The starting design is a 66-residue minibinder that lays three strands and their neighbouring loops against strands of its target, interleukin-17A from Rhabditidae. All structures here are computed, and every verdict on binding comes from assessing those modelled interfaces, not from measurement.

Target: MFSIRQLCILIILLTGTSAKKHRSVHVRPHRSCSDPPNLKEQLAEWMRESMEGASPDQVEDDWNPPVEEPPICERSPKAEGETTVMQRALCPWSTRVNFDDTREPKILSESFCLCRRSRGASGAFCLPITQEVPVLRRASCDPTSGHWQYIKSKETITIGCHSVLPRTQRATPLSKHYRLSQDLVL

Starting design: MKKYYYKVYPFPDGYALLVFDEDDDDDNDPVDAFMIPKEKGNEEALKAFLKEKGYDPSEIIEYQDQ

Computed backbone of the complex, before any changes:
């Protein structure tokens, strides 16, 4: 049970001046509260409860795309040869870290649209696909236990990007052409 | 000179590397965050990555165990 890494840590502590790297330099120790030891179990239970009432996916029509677009947005999608999925994607996406120190989990992985408009000649544009995920949010410090109290919540994250046609300006009923709009059905 | 410190959080498919301003006296709001592939999660690769991003990292990276 005595590892070489534990020995190295002890030697660093014995050297003195840099023996203690202060991970708590930005923490206010006189008011420190700690996470409960069962925080991950609390989240797991909340996740199970949330699955019993699953909501449909939501698409945000008012998403604000990035101001600057990467060069892939101006290239036609490629479907021939050894092409990656992203080279063939009409709405390519990238991944980012969603960090919140007051949330469990602290790290969520998000995907975001790289392009405003769908690549190719469709006239569609790219919208995020969102999902609500169950999270716990830090609320108050319990003075009796010294532990943070967490409340059940949800966070909307972007899990992908898809190509959508613009909305029609009028809700013209299809009833005046009641042959199935098979031109719209593939 | 501006000093930074770094935290590494485990992920199932890699790591999240967060950059913090050492002089920030409130909440751990990172000034930057990166997704790191699993094969580049060693300390030497993380420091080289941060240097490439324009940071001058300290010799010490804090790892956050779960």
């Amino acid at each position: 049970m005595f590892s070489i890494r534990q020995l190295c840590i002890l030697i660093i502590l014995l050297t003195g001046t840099s023996a203690k790297k202060h991970r708590s330099v930005h923490v206010r120790p006189h008011r420190s509260c700690s996470d409960p030891p069962n925080l991950k179990e609390q989240l797991a239970e909340w996740m199970r409860e949330s699955m019993e009432g699953a909501s449909p996916d939501q698409v945000e029509d008012d998403w604000n795309p990035p101001v600057e677009e990467p060069p892939i947005c101006e290239r036609s999608p490629k479907a021939e040869g050894e092409t990656t999925v992203m080279q063939r994607a009409l709405c390519p996406w990238s991944t980012r870290v969603n960090f919140d120190d007051t949330r469990e989990p602290k790290i969520l992985s998000e995907s975001f649209c790289l392009c405003r408009r769908s690549r190719g000649a469709s006239g569609a544009f790219c919208l995020p696909i969102t999902q609500e995920v169950p999270v716990l949010r830090r609320a108050s410090c319990d003075p009796t236990s010294g532990h943070w109290q967490y409340i059940k919540s949800k966070e909307t994250i972007t899990i992908g990007c898809h190509s959508v046609l613009p909305r029609t300006q009028r809700a013209t009923p299809l009833s005046k052409h009641y042959r199935l709009s098979q031109d719209l059905v593939l | 000179m501006k000093k930074y410190y770094y935290k590494v959080y485990p992920f199932p498919d890699g790591y999240a590397l967060l950059v913090f301003d050492e002089d920030d006296d409130d909440d751990n709001d990172p000034v930057d965050a990166f997704m790191i592939p699993k094969e580049k999660g060693n300390e030497e690769a993380l420091k080289a990555f941060l240097k490439e991003k324009g940071y001058d990292p300290s010799e010490i990276i804090e790892y956050q165990d779960q």

The contact is largely hydrophobic. The binder's Y9, L18, F20 and P30 gather around target F99, while its A16, A33 and M35 meet target V97. Binder Y9, F11 and A16 also rest against target I107.

Binder A33, on the third strand, lies against target V97. Should we expect the swap A33V to leave binding intact, or change it?

Prediction: Change it, much for the better. V33 still meets V97, but the binder shifts: F11 adds target T95 and V97, P12 reaches target S109, and A16 leaves target I107. Valine suits strands and offers more nonpolar surface, which probably seats the binder more snugly. The A33V design becomes the parent sequence, on which swaps are made until one improves on it.

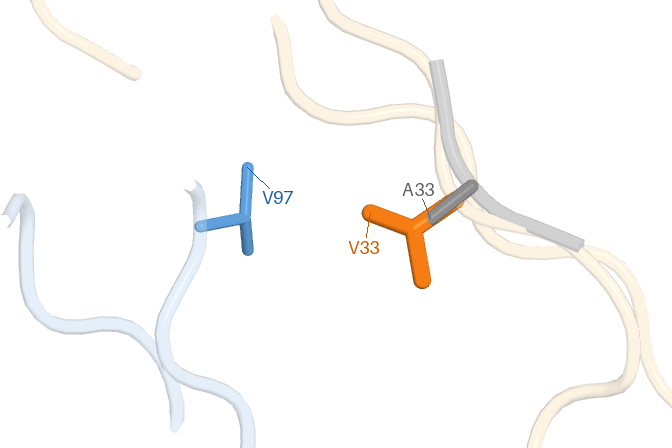
A33V beside target V97, with the old side chain in gray, the new one in orange and the target in blue. Each close-up shows one of several predicted models, with close polar atoms joined by dashes; the discussion ignores those that don't recur across predictions.

Binder Y9, on the first strand, touches target F99, K106 and I107. Suppose Y9H were present. Would this become a poorer binder?

Prediction: Yes, a far poorer one. The design cannot be placed reliably on the target. Histidine is smaller and more polar, and presumably covers this patch less well.

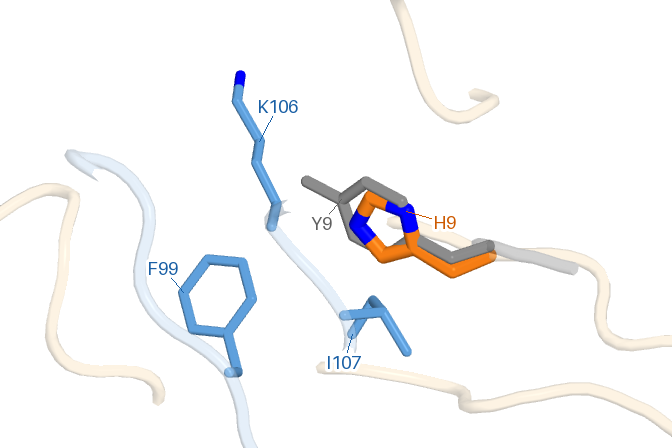
Y9H with target F99, K106 and I107.

Binder D27 sits in a loop and only grazes target F99 and D101. Is D27L likely to be harmful to binding?

Prediction: Yes, likely very harmful. No trustworthy complex emerges. Removing an acid near another acid sounds helpful, and such faint contacts do not explain the loss; perhaps the loop needs aspartate to hold its shape.

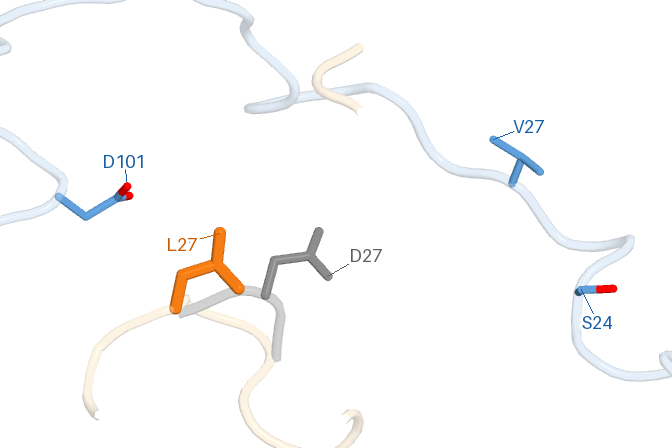
D27L with target S24, V27 and D101.

Binder A16, on the second strand, rests on target V97. Is the A16T design worth synthesizing if our goal is tighter binding?

Prediction: No, it probably binds much worse. Its position on the target becomes uncertain. Threonine brings a branch and a hydroxyl to a nonpolar spot that may have room for neither.

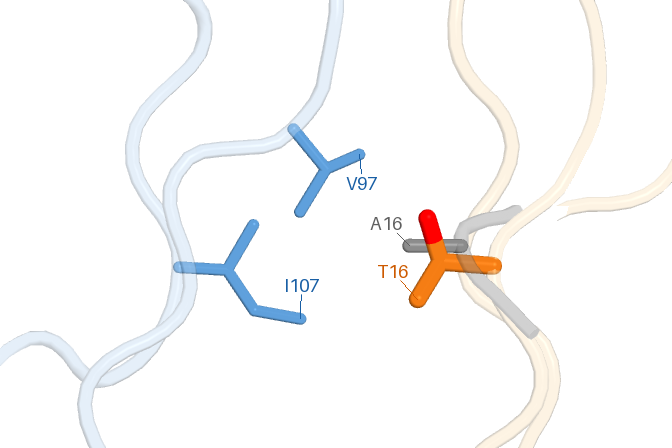
A16T with target V97 and I107.

Further along that strand, binder L18 presses against target F99. What's the likely effect of L18M?

Prediction: Likely a large loss in binding. There is no dependable arrangement to inspect. Both residues are hydrophobic, so shape may be the issue, with branched leucine fitting the ring better than flexible methionine.

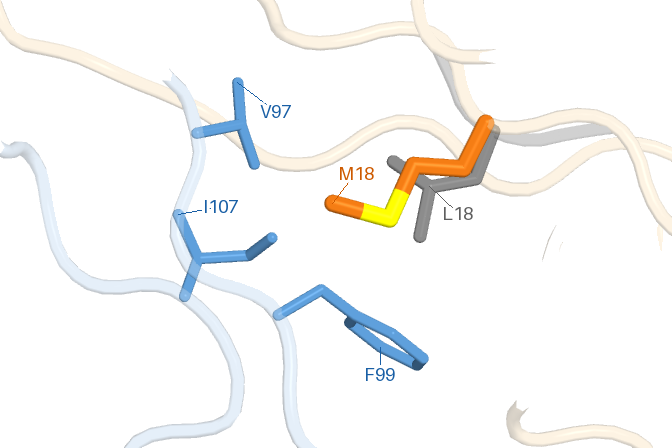
L18M with target V97, F99 and I107.

Binder D26, in an acidic loop, makes no lasting contact with the target. Should we expect D26R to leave binding intact, or change it?

Prediction: Change it, for the worse. Arginine finds no steady partner either, and the binder moves. Its N28 loses both its packing against target D101 and its hydrogen bond to that residue's backbone, and the backbone of binder Q66 loses a hydrogen bond to target K40. The charge reversal may act indirectly, by rearranging the loop.

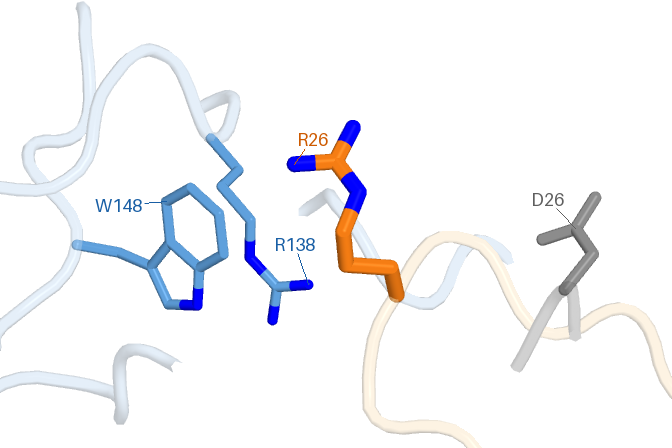
D26R with target R138 and W148.

Binder F20, on the second strand, leans on target F99. Suppose F20Y were present. Would binding suffer?

Prediction: Yes, severely. The model no longer settles on a clear binding mode. The only addition is a hydroxyl, which may crowd its neighbours or be buried without a hydrogen-bond partner.

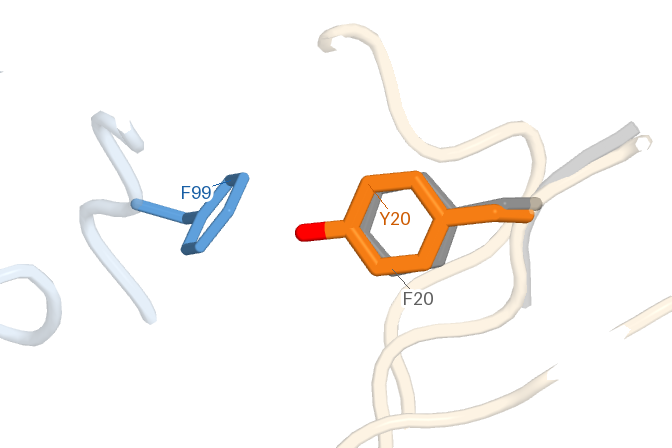
F20Y beside target F99.

Back in the acidic loop, binder D25 has no regular partner on the target. Is D25R likely to be harmful?

Prediction: Yes, likely very harmful. The binder's placement becomes unreliable, though D25 has no steady contact to lose. A disturbed loop or altered charge balance is possible, but the contacts leave this unexplained.

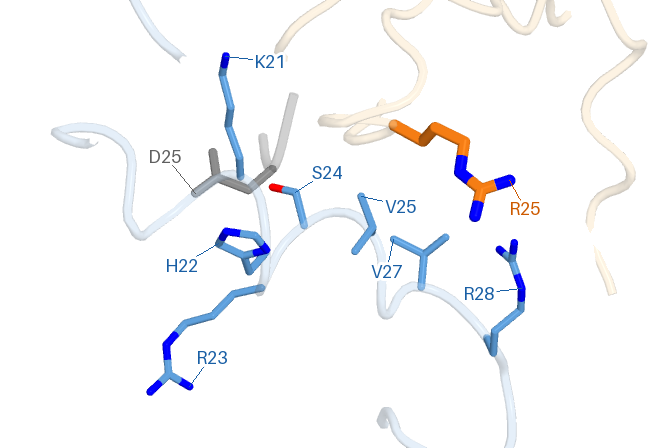
D25R with target residues including K21, H22, R23 and R28.

Return to binder A16, whose methyl group meets target V97 from the second strand. Is the A16M design worth making for tighter binding?

Prediction: No, it probably binds far worse. The binder finds no well-defined seat on the target. Methionine is nonpolar and unbranched, yet it fails as threonine does. What the two share is greater size than alanine, which suggests that space here is tight.

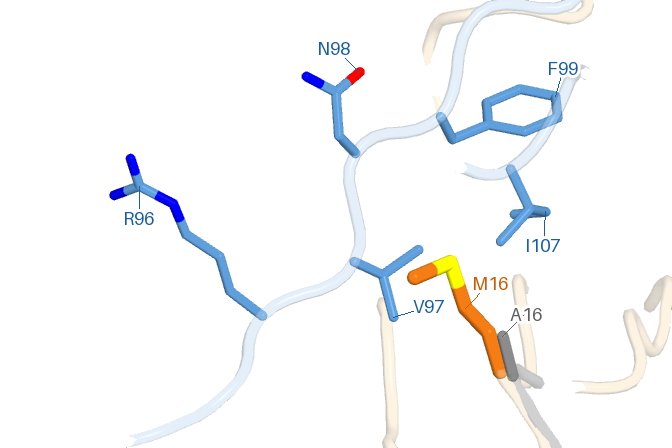
A16M with target R96, V97, N98, F99 and I107.

Consider binder Y9 again, its ring lying against target F99, K106 and I107. What's the likely effect of Y9I?

Prediction: Likely a large loss in binding. No convincing complex forms in the model. Since neither polar histidine nor nonpolar isoleucine stands in for tyrosine, the site seems to need the reach and breadth of its side chain.

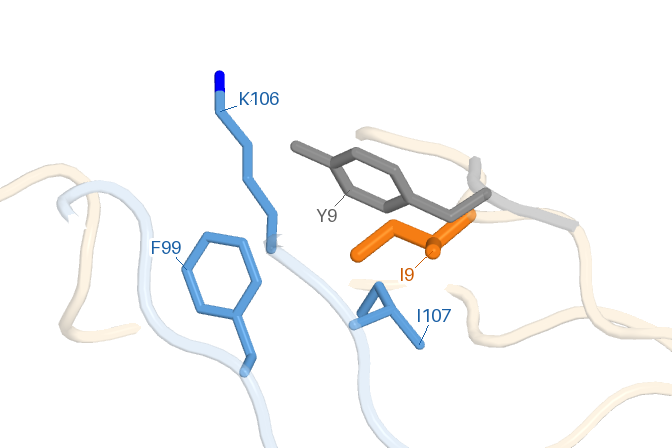
Y9I with target F99, K106 and I107.

Binder F11, in the loop after the first strand, touches target T95, V97, I107 and S109. Should we expect F11E to leave binding intact, or change it?

Prediction: Change it, much for the worse. The modelled complex is too uncertain for its contacts to be read. Glutamate replaces a broad nonpolar ring with a charge that prefers water, probably a poor match for the target's valine and isoleucine.

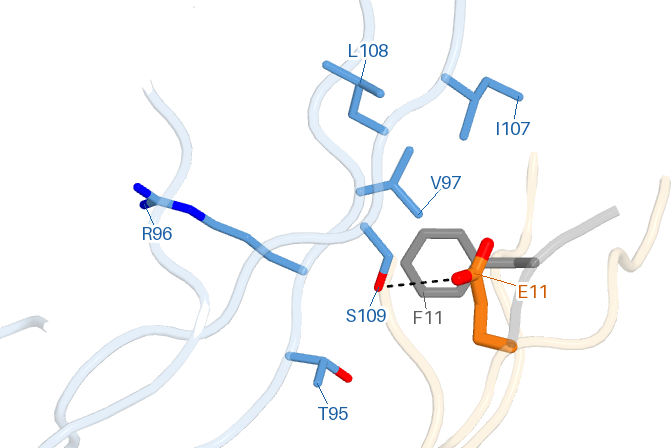
F11E with target residues including T95, V97, I107 and S109.

Binder D29, toward the end of the acidic loop, has no persistent contact with the target. Suppose D29K were present. Would this become a poorer binder?

Prediction: No, a better one. K29 has no lasting partner itself, but the binder shifts and engages target R28. Binder Y5 now lies against that arginine and hydrogen-bonds to it, and binder D27 forms a salt bridge with it. The hydrogen bond from the backbone of binder Q66 to target K40 is lost. The benefit appears indirect: a lysine among so many acids may ease their mutual repulsion and let the loop present D27 to the target. The A33V/D29K design becomes the parent sequence.

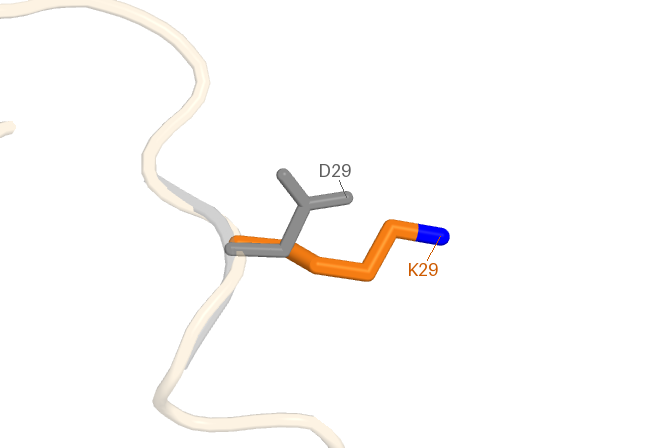
D29K, with no target residue near enough to be drawn.

In this parent sequence, the loop residue F11 still lies across target T95, V97, I107 and S109. Is F11L likely to be harmful to binding?

Prediction: Yes, likely very harmful. L11 merely brushes target I107, and the neighbouring binder P12 loses its contact with target S109. Leucine keeps the nonpolar character but apparently cannot span the patch that the ring covers.

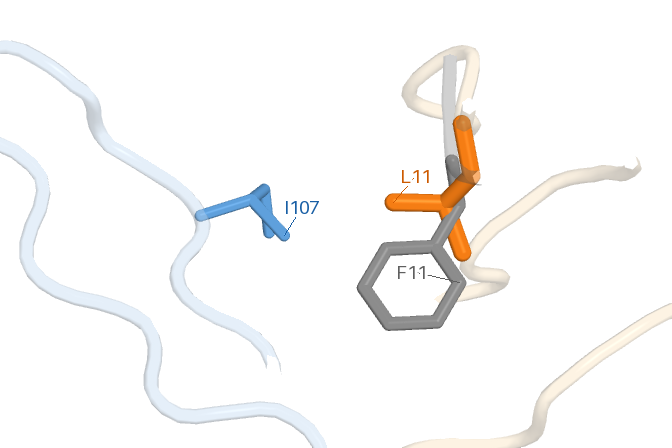
F11L beside target I107.

Now take F11E with D29K in place, again replacing the ring that meets target T95, V97, I107 and S109. Is this design worth synthesizing if we want tighter binding?

Prediction: No, it probably binds much worse. Of those partners, E11 keeps only I107. The losses also spread: binder P12 leaves target S109, binder A16 leaves target V97, and binder M35 leaves target T95. Together with the leucine result, this suggests that the phenylalanine ring holds down this side of the interface and helps its neighbours stay in contact.

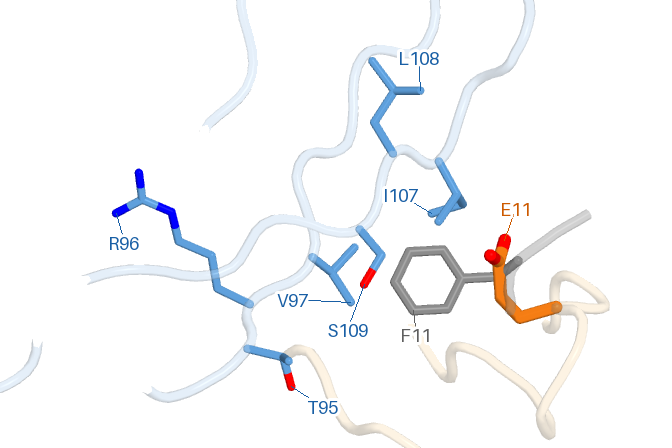
F11E in the D29K background, with target residues including T95, V97, I107 and S109.

Binder Q64, in the C-terminal tail, lightly touches target V25 and H26. What's the likely effect of Q64L?

Prediction: Likely a loss in binding. The binder shifts, and L64 keeps no regular contact with the target. A mostly exposed position may suit polar glutamine better than leucine, though such slight contacts say little about the cause.

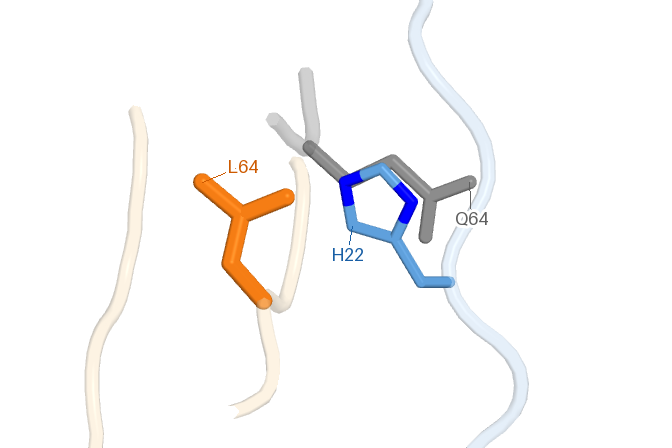
Q64L with target H22.

The best design overall is A33V/D29K, which is predicted to bind far better than the starting design and has a confidently modelled interface.

Final design: MKKYYYKVYPFPDGYALLVFDEDDDDDNKPVDVFMIPKEKGNEEALKAFLKEKGYDPSEIIEYQDQ

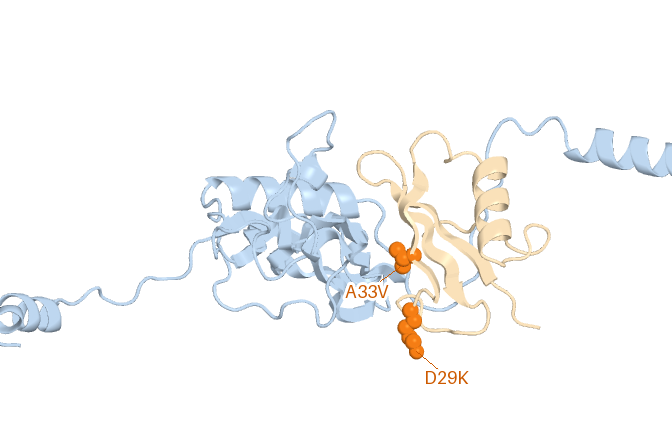
The whole final complex, with the target in pale blue, the binder in pale orange and the side chains from A33V and D29K as orange spheres.

So what does this target want from a binder? The predictions favor a closely fitted nonpolar surface over target V97, F99 and I107. Two aromatic binder residues carry much of it: Y9 across target F99, K106 and I107, and F11 across target T95, V97, I107 and S109. Binder L18, F20 and P30 surround target F99. Against target V97, the favored size depends on the position, with valine preferred to alanine at binder position 33, a small alanine preferred at 16, and M35 alongside.

Around that core, the favored design makes polar contacts. Binder Y5 and D27 hold target R28, binder N28 hydrogen-bonds to target D100 and the backbone of D101, and binder E62 pairs with target R23. In the acidic loop, the predictions favor lysine at 29 and the original aspartates at 25, 26 and 27, so adding positive charge is no general recipe.

They weigh against giving up the large rings at binder positions 9 and 11, enlarging 16, placing arginine at 25 or 26, and putting leucine at the polar positions 27 or 64. Even the conservative swaps L18M and F20Y are predicted to cost a great deal, which suggests that around target F99 a side chain must match in shape as well as in chemistry.